# Mutating a minibinder against a bacterial repair protein

The surface this binder covers on its target, a bacterial repair protein, centres on an exposed beta strand flanked by helices and loops. Nonpolar and aromatic side chains line the strand, with charged ones around them. The 63-residue minibinder lays a strand of its own alongside it and adds contacts from its helices. All structures and outcomes here are computed, and none comes from a binding experiment.

Target: MATIFLSDSEKKELAAAISAAEENTIGEIRVYLEKHCREEPLNRALKVFRQLKMEKTQERTGVLIYVAHDDRKLAIIGDKGIHEKVPENFWDEVKSEMTSNFAEGNFLAGLKLAISRCGDHLHKNFPSRSANPNELSNEVVIGDE

Starting binder: LKEELEILIKKMRKASSKRAQKKVKKEFKVLLKKMEAAGSDPEDIRLVKDILEVQILVIDWNN

Predicted starting complex, target first:
Amino acid sequence: MATIFLSDSEKKELAAAISAAEENTIGEIRVYLEKHCREEPLNRALKVFRQLKMEKTQERTGVLIYVAHDDRKLAIIGDKGIHEKVPENFWDEVKSEMTSNFAEGNFLAGLKLAISRCGDHLHKNFPSRSANPNELSNEVVIGDE
Amino acid sequence: LKEELEILIKKMRKASSKRAQKKVKKEFKVLLKKMEAAGSDPEDIRLVKDILEVQILVIDWNN
Repeated sequence: MATIFLSDSEKKELAAAISAAEENTIGEIRVYLEKHCREEPLNRALKVFRQLKMEKTQERTGVLIYVAHDDRKLAIIGDKGIHEKVPENFWDEVKSEMTSNFAEGNFLAGLKLAISRCGDHLHKNFPSRSANPNELSNEVVIGDE
Repeated sequence: LKEELEILIKKMRKASSKRAQKKVKKEFKVLLKKMEAAGSDPEDIRLVKDILEVQILVIDWNN
């Protein structure tokens, strides 16, 4: 059964936002949605990151946004490459914006903002010379049931 | 050593700036050496190695 965290149209918007953020960069952004996180969220998000092989980018530029929506837990992993290029306060700002939006139930808005912020730095620091072979089917992953 | 790992994971959850995570990662590096010398669970060793390679935010939202 599909989750009710985002509607089908909202999932399409999210996929489009990921596709736009990945345009003209070698970076990869993925969103992984599930209902429950039954272990430490940091551990779970890292397992998902490895399962999706996100450490396998050429310049370590993978970004995973992990959501356990029924448990109200969220994790964002920025791999070494993007982390080294973002400003000192970048992750504090992303955390603040996502927390505010998610607390108000504005899940799509929060996700799109985080994707856009990461995309700006991926474009700037890791440009692609040609079209990336990005596929929309891989960009939003439903893990739970 | 397992208890020390759990304490550092909780510290990492609270560290959102680059500088704050760098400080916690220094503690993780020390722990990793202890774990390798003691022959700790390979899965825990891999977890610590992964933590050292990424920036990770954890957010619990309410409402």

Each variant is made from the baseline, the best design so far, and is compared with it.

## I to F at position 56 and L to W at position 57

In the binder's strand, I56 rests against target L42 and I77, and L57 against target I76, W91 and K95. Would these mutations help or hurt the interaction?

Prediction: Hurt, so the baseline stays. F56 keeps its partners, but W57 loses packing with target I76, and binder M12 leaves target L42. One or both rings may be too bulky.

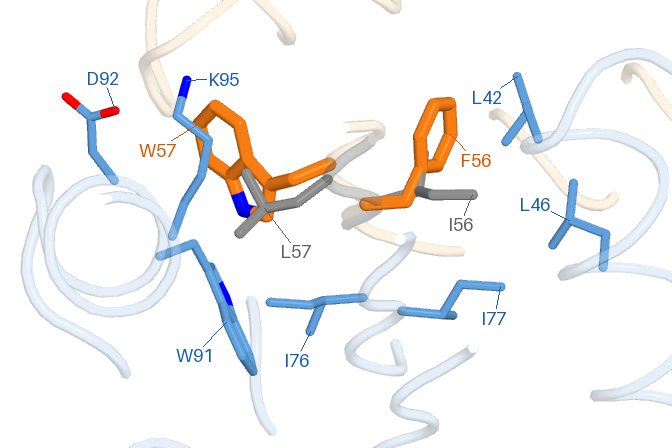
I56F and L57W near target L42, I76, I77 and W91, with old side chains gray, new ones orange and target residues blue. Here and below, any dashes link polar atoms that lie close in one sampled model; a bond that most other predictions lack is treated as absent in the text.

## E to Q at position 53

Binder E53, in the third helix, forms salt bridges with target R60 and K80. Is a colleague right to expect poorer binding with glutamine?

Prediction: No, modelled binding is comparable, and E53 stays. Both bridges disappear while a backbone hydrogen bond to target K80 survives, suggesting that the bridges add little.

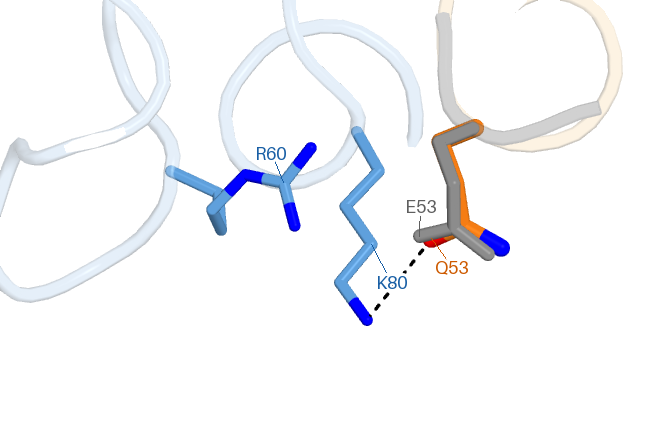
E53Q beside target R60 and K80.

## L to I at position 47 and N to Q at position 63

The binder's third-helix L47 touches target N43, while its terminal N63 grazes target R72, F102 and A103. Would this pair likely compromise the binder's hold?

Prediction: Unlikely; the computed hold stays about the same, and neither is adopted. I47 still meets target N43 and Q63 skims target R72, so these conservative changes appear tolerated.

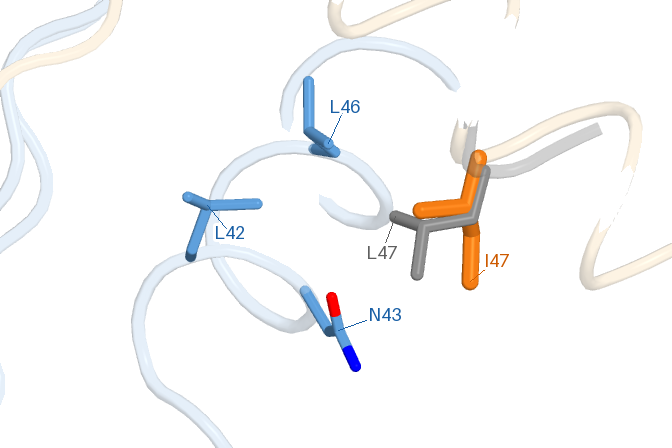
L47I near target L42, N43 and L46.

## Q to N at position 55

Q55, in the binder's strand, lies against target H83 and W91 and hydrogen bonds to H83. Does asparagine make a better binder?

Prediction: No, it is predicted to be much the same, and is set aside. The shorter amide touches both rings without the H83 bond, which therefore seems dispensable.

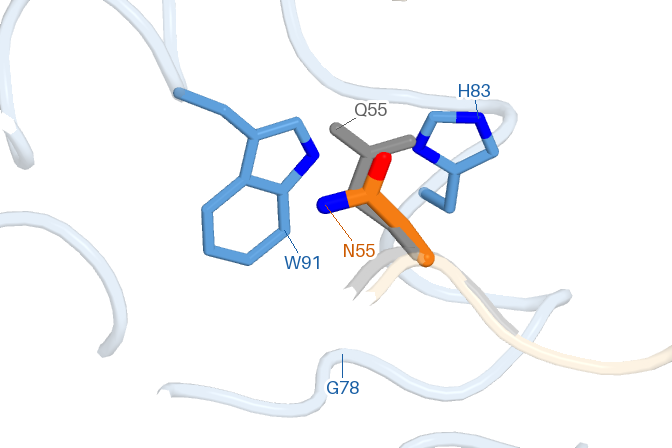
Q55N with target G78, H83 and W91.

## K to R at position 18

Binder K18, in the second helix, touches target H83 and E88 and hydrogen bonds to the backbone of target H83 and V86. Compared with the baseline, does arginine improve binding?

Prediction: No, expected binding is on a par, and K18 remains. Arginine keeps the packing but loses both hydrogen bonds, implying that they contribute little.

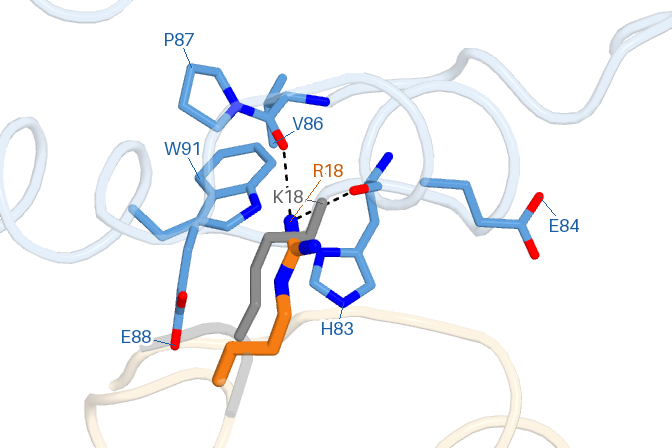
K18R near target H83, V86 and E88.

## Q to E at position 55

Binder Q55 presents a neutral amide to target H83 and W91. Glutamate here: keep or toss?

Prediction: Toss; modelled binding worsens. The side chain still touches both rings, and its hydrogen bond moves from H83 to W91. Partly burying a negative charge probably costs more than that bond returns.

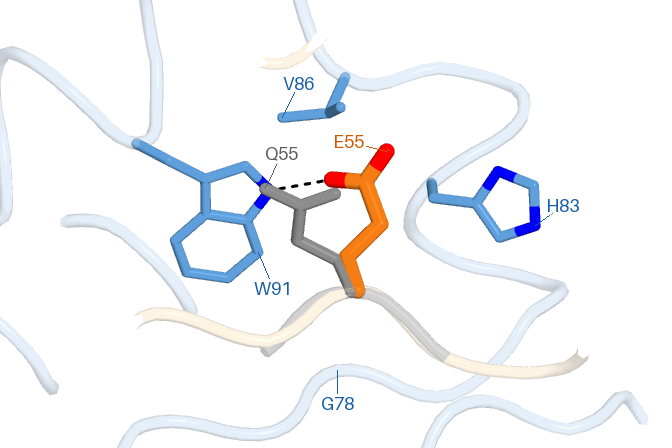
Q55E beside target H83, V86 and W91.

## V to R at position 58 and I to T at position 59

In the binder's strand, V58 contacts target P41 and L42, and I59 contacts target L74 and K95. Would these mutations help or hurt?

Prediction: Hurt, by a large margin, and both are dropped. R58 trades target P41 for A75, while T59 keeps its partners. Charged or polar groups probably suit this largely nonpolar surface poorly, though the two effects cannot be separated.

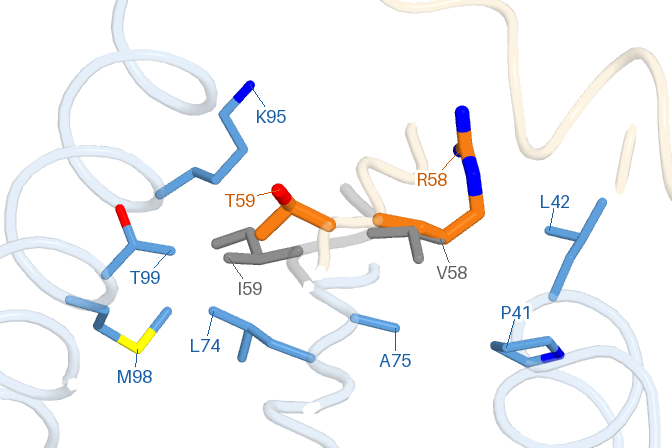
V58R and I59T among target P41, L42, L74, A75 and K95.

## I to K at position 9 and I to F at position 59

The binder's first-helix I9 leans on target E40 and L42, and its strand residue I59 on target L74 and K95. A colleague thinks this variant binds more poorly; is that so?

Prediction: No, it is predicted to bind more strongly and becomes the baseline. K9 hydrogen bonds to target N43, and F59 adds target I76 and T99 to its contacts. The ring may fill the space beside the strand better, and lysine may suit its polar surroundings, but neither can be credited alone.

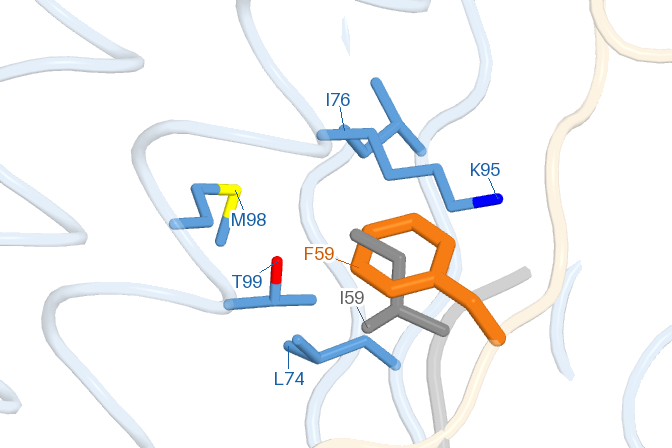
I59F against target L74, I76, K95 and T99.

## Q to F at position 55

Binder Q55 adjoins target H83 and W91, and its backbone pairs with target G78. Would phenylalanine likely compromise the hold?

Prediction: Unlikely; the computed hold tightens, and F55 joins the baseline. It retains the pairing and touches both rings without a side-chain hydrogen bond, while binder K9 gains a salt bridge to target E40. A broad aromatic face probably complements histidine and tryptophan better than an amide does.

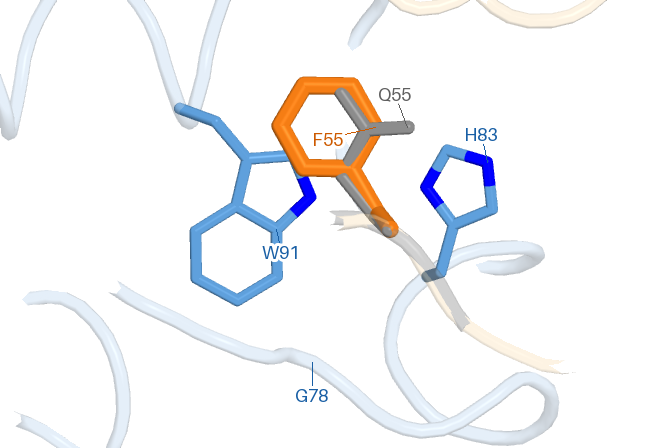
Q55F with target G78, H83 and W91.

## F to T at position 55

Binder F55 now sits against target H83 and W91. Does threonine make this a better binder?

Prediction: No, a worse one in the model, so F55 stays. T55 touches both rings and hydrogen bonds to H83, but the bridge from binder K9 to target E40 is lost. The new bond apparently cannot replace the larger aromatic surface.

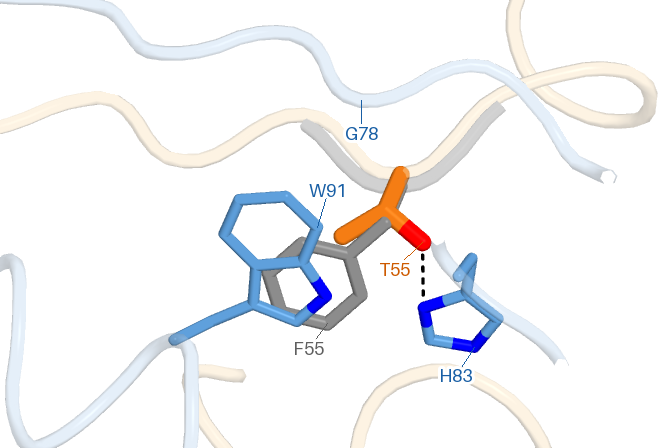
F55T with target G78, H83 and W91.

## N to Q at position 63

The binder's last residue, N63, only brushes target A103. Does the glutamine version improve on the baseline?

Prediction: No, computed binding is on a par, and N63 remains. Q63 makes only glancing contact with target R72, F102 and A103, probably too little to matter.

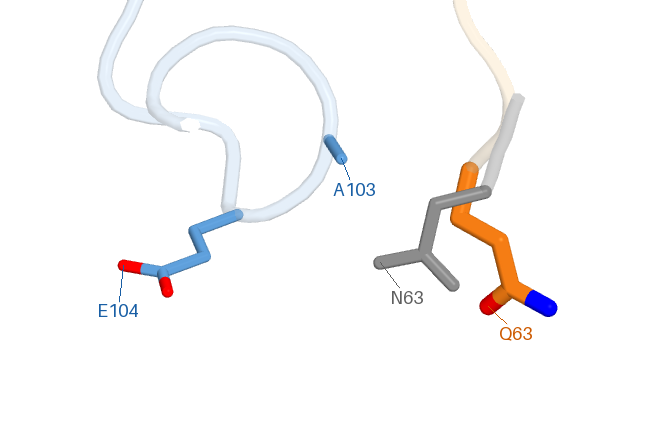
N63Q near target A103 and E104.

## R to P at position 13 and E to K at position 53

The binder's first-helix R13 forms a salt bridge with target E40 and touches target P41; binder E53 bridges to target R60 and K80. This pair: keep or toss?

Prediction: Toss; expected binding worsens. Those bridges vanish, along with the backbone bond to K80. P13 touches target L42, and K53 makes a backbone hydrogen bond with target R60. Proline may disturb the helix, and lysine may be unwelcome near two positive residues; either could be responsible.

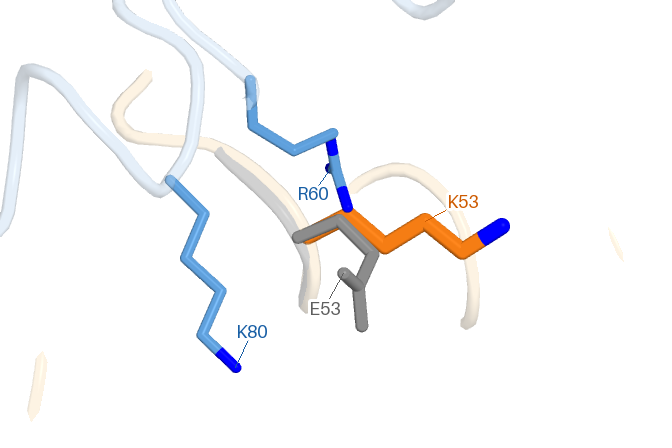
E53K beside target R60 and K80.

## S to T at position 17

S17, in a binder loop, scarcely reaches target E88. Would threonine help or hurt?

Prediction: Neither, really, and the baseline stands. T17 only grazes target E88 and N89, so its extra methyl group seems to find little to grip.

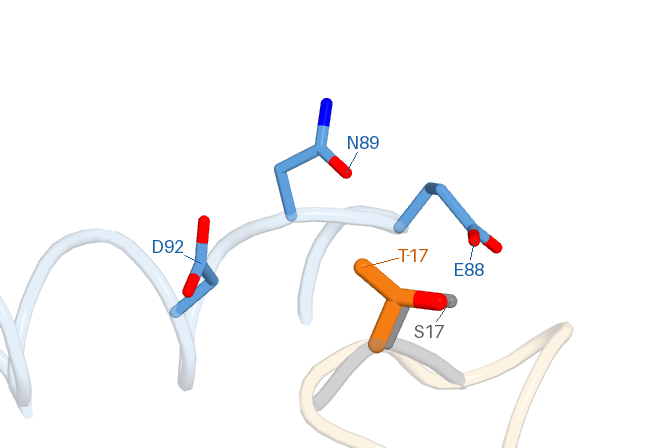
S17T near target E88, N89 and D92.

## S to T at positions 16 and 17

In that loop, binder S16 hydrogen bonds to target D92, while binder S17 skims target E88. Is a colleague right that two threonines weaken binding?

Prediction: No, modelled binding is comparable, and both serines stay. T16 loses the bond to D92 as T17 gains one to E88, possibly an even exchange.

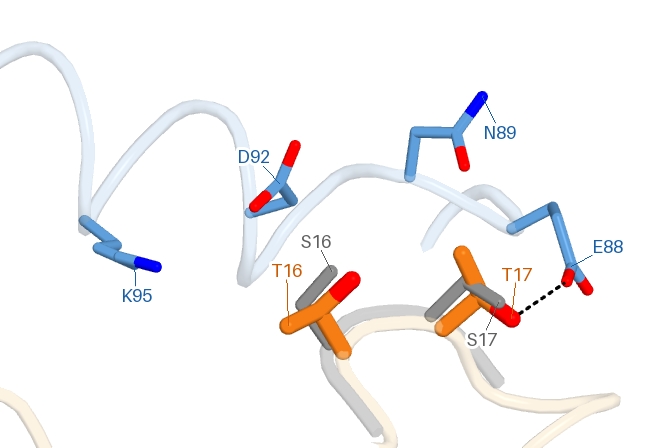
S16T and S17T near target E88, N89, D92 and K95.

## V to K at position 54 and D to Y at position 60

At opposite ends of the binder's strand, V54 contacts target I77 and D60 forms a salt bridge with target K73. Would these mutations likely compromise the hold?

Prediction: Yes, the hold is expected to loosen, so neither is kept. K54 reaches target F49, I77 and D79 and bridges to target E55, but approaches the positive target R60. Y60 touches K73 without a bridge. Repulsion, partial burial of lysine or the lost charge pair could each contribute.

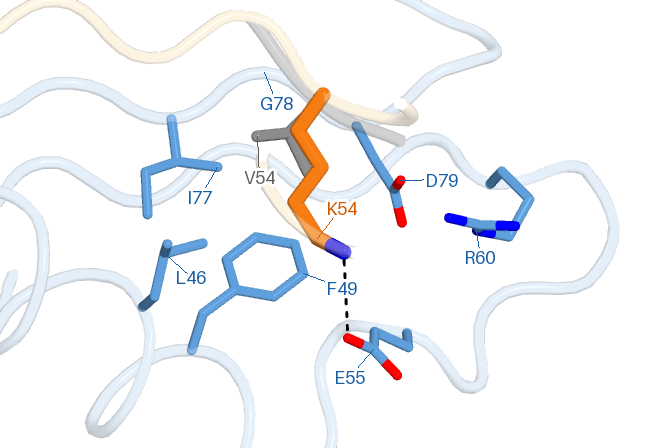
V54K among target F49, E55, R60, I77 and D79.

## R to K at position 19

Binder R19, in the second helix, makes a backbone hydrogen bond to target E88. Does lysine make a better binder?

Prediction: No, it is essentially no different in the model, and R19 stays. The bond persists, presumably because it does not depend on the binder's side chain.

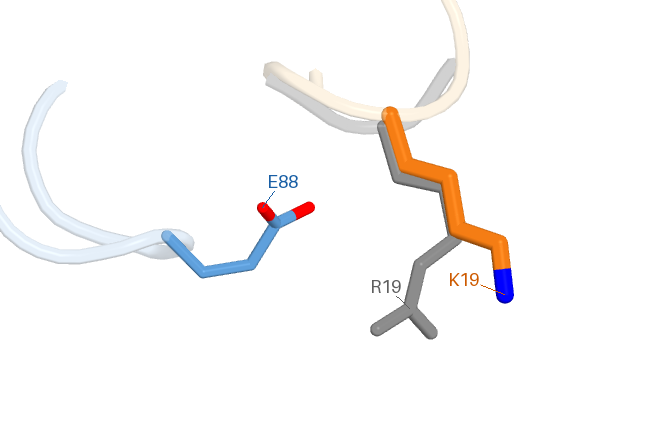
R19K beside target E88.

## D to N at position 50 and F to S at position 55

The binder's third-helix D50 forms a salt bridge with target R50, and its F55 covers target H83 and W91. Compared with the baseline, does this version bind better?

Prediction: No, predicted binding declines sharply, and the pair is rejected. N50 loses the bridge and touches target L46. S55 hydrogen bonds to both H83 and W91, while binder F59 loses target T99. Removing the ring probably hurts, as it does with threonine, but the missing bridge may share the blame.

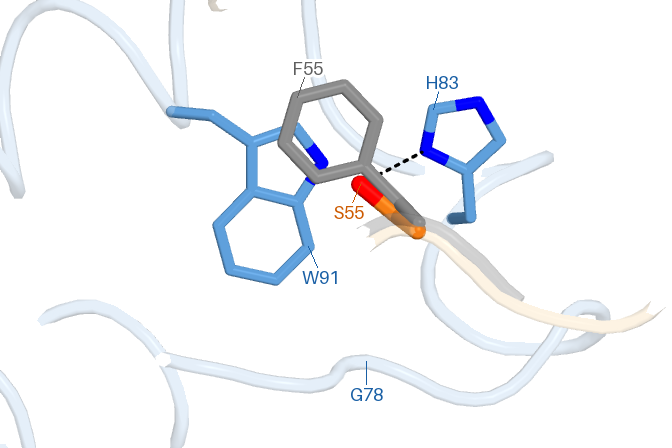
F55S with target G78, H83 and W91.

## D to E at position 50 and N to Q at position 63

Binder D50 pairs its charge with target R50, and binder N63 lies at the fringe of target A103. These longer side chains: keep or toss?

Prediction: Either; computed binding is about the same, so the baseline stands. E50 preserves the salt bridge and Q63 settles against target R72. Both acids seem able to serve at position 50.

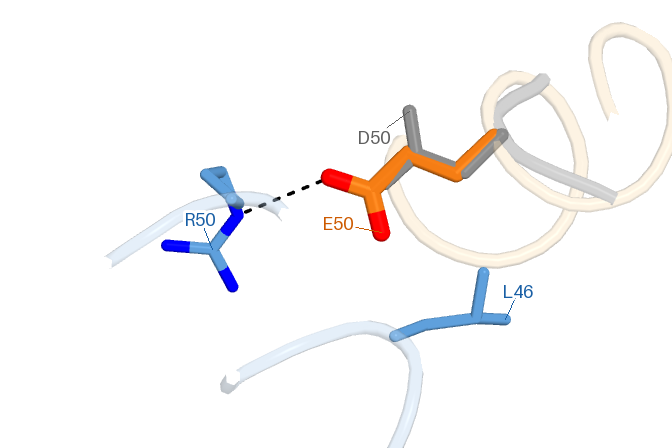
D50E near target L46 and R50.

## M to K at position 12

Binder M12, in the first helix, rests on target L42. Would lysine help or hurt?

Prediction: Neither, really, and M12 is retained. K12 still touches L42, perhaps because its hydrocarbon stem can stand in for methionine.

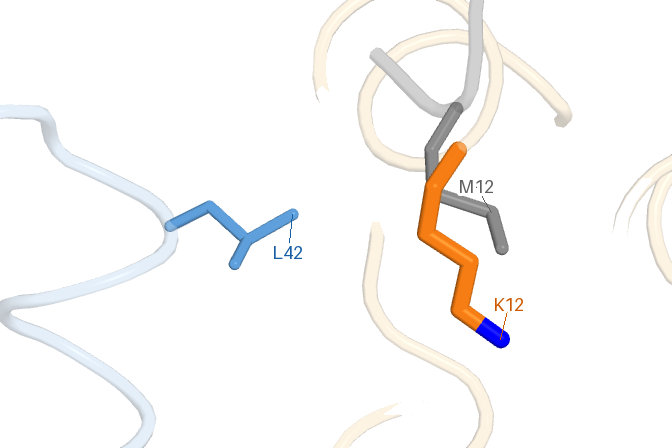
M12K beside target L42.

## What this target wants from a binder

The best design overall: LKEELEILKKKMRKASSKRAQKKVKKEFKVLLKKMEAAGSDPEDIRLVKDILEVFILVFDWNN

It carries I to K at position 9, Q to F at position 55 and I to F at position 59. It is predicted to be a far better binder than the start, with a confidently modelled interface.

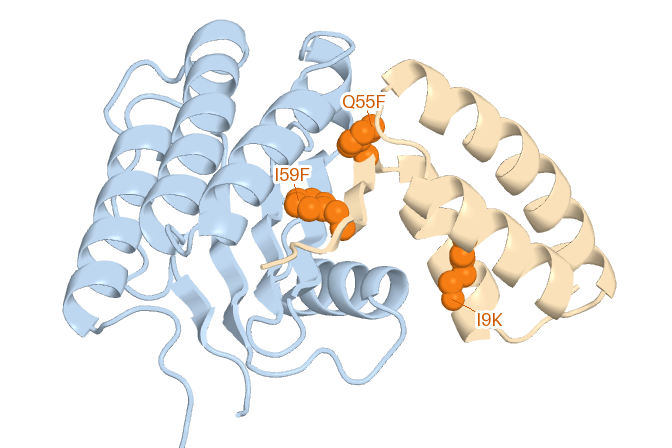
The final complex, with the target pale blue, the binder pale orange and side chains that differ from the start as orange spheres.

The predictions favor a binder strand whose positions 55, 57, 59 and 61 pair through the backbone with target G78, I76, L74 and R72. The clearest side-chain preference is phenylalanine at binder position 55, against target H83 and W91. Phenylalanine at 59 and lysine at 9 are favored as a pair. Binder V54, I56, L57 and V58 supply compact nonpolar packing, and binder W61, never varied, nestles among target V67, H69, F102 and F107.

Around this core, the favored design places its K9 and R13 near target E40, and its acids at 50, 53 and 60 opposite positive target residues, although neutral glutamine does as well at 53. Conservative mutations at binder positions 16 to 19, 47 and 63 make little predicted difference.

The predictions argue against glutamate at binder position 55, or trading its ring for a small polar side chain, even one that adds hydrogen bonds. Less certainly, because these mutations come in pairs, they discourage bulky rings at 56 and 57, charged or polar replacements at 54, 58 and 59, proline at 13, lysine at 53, and loss of the acid at 50 or 60.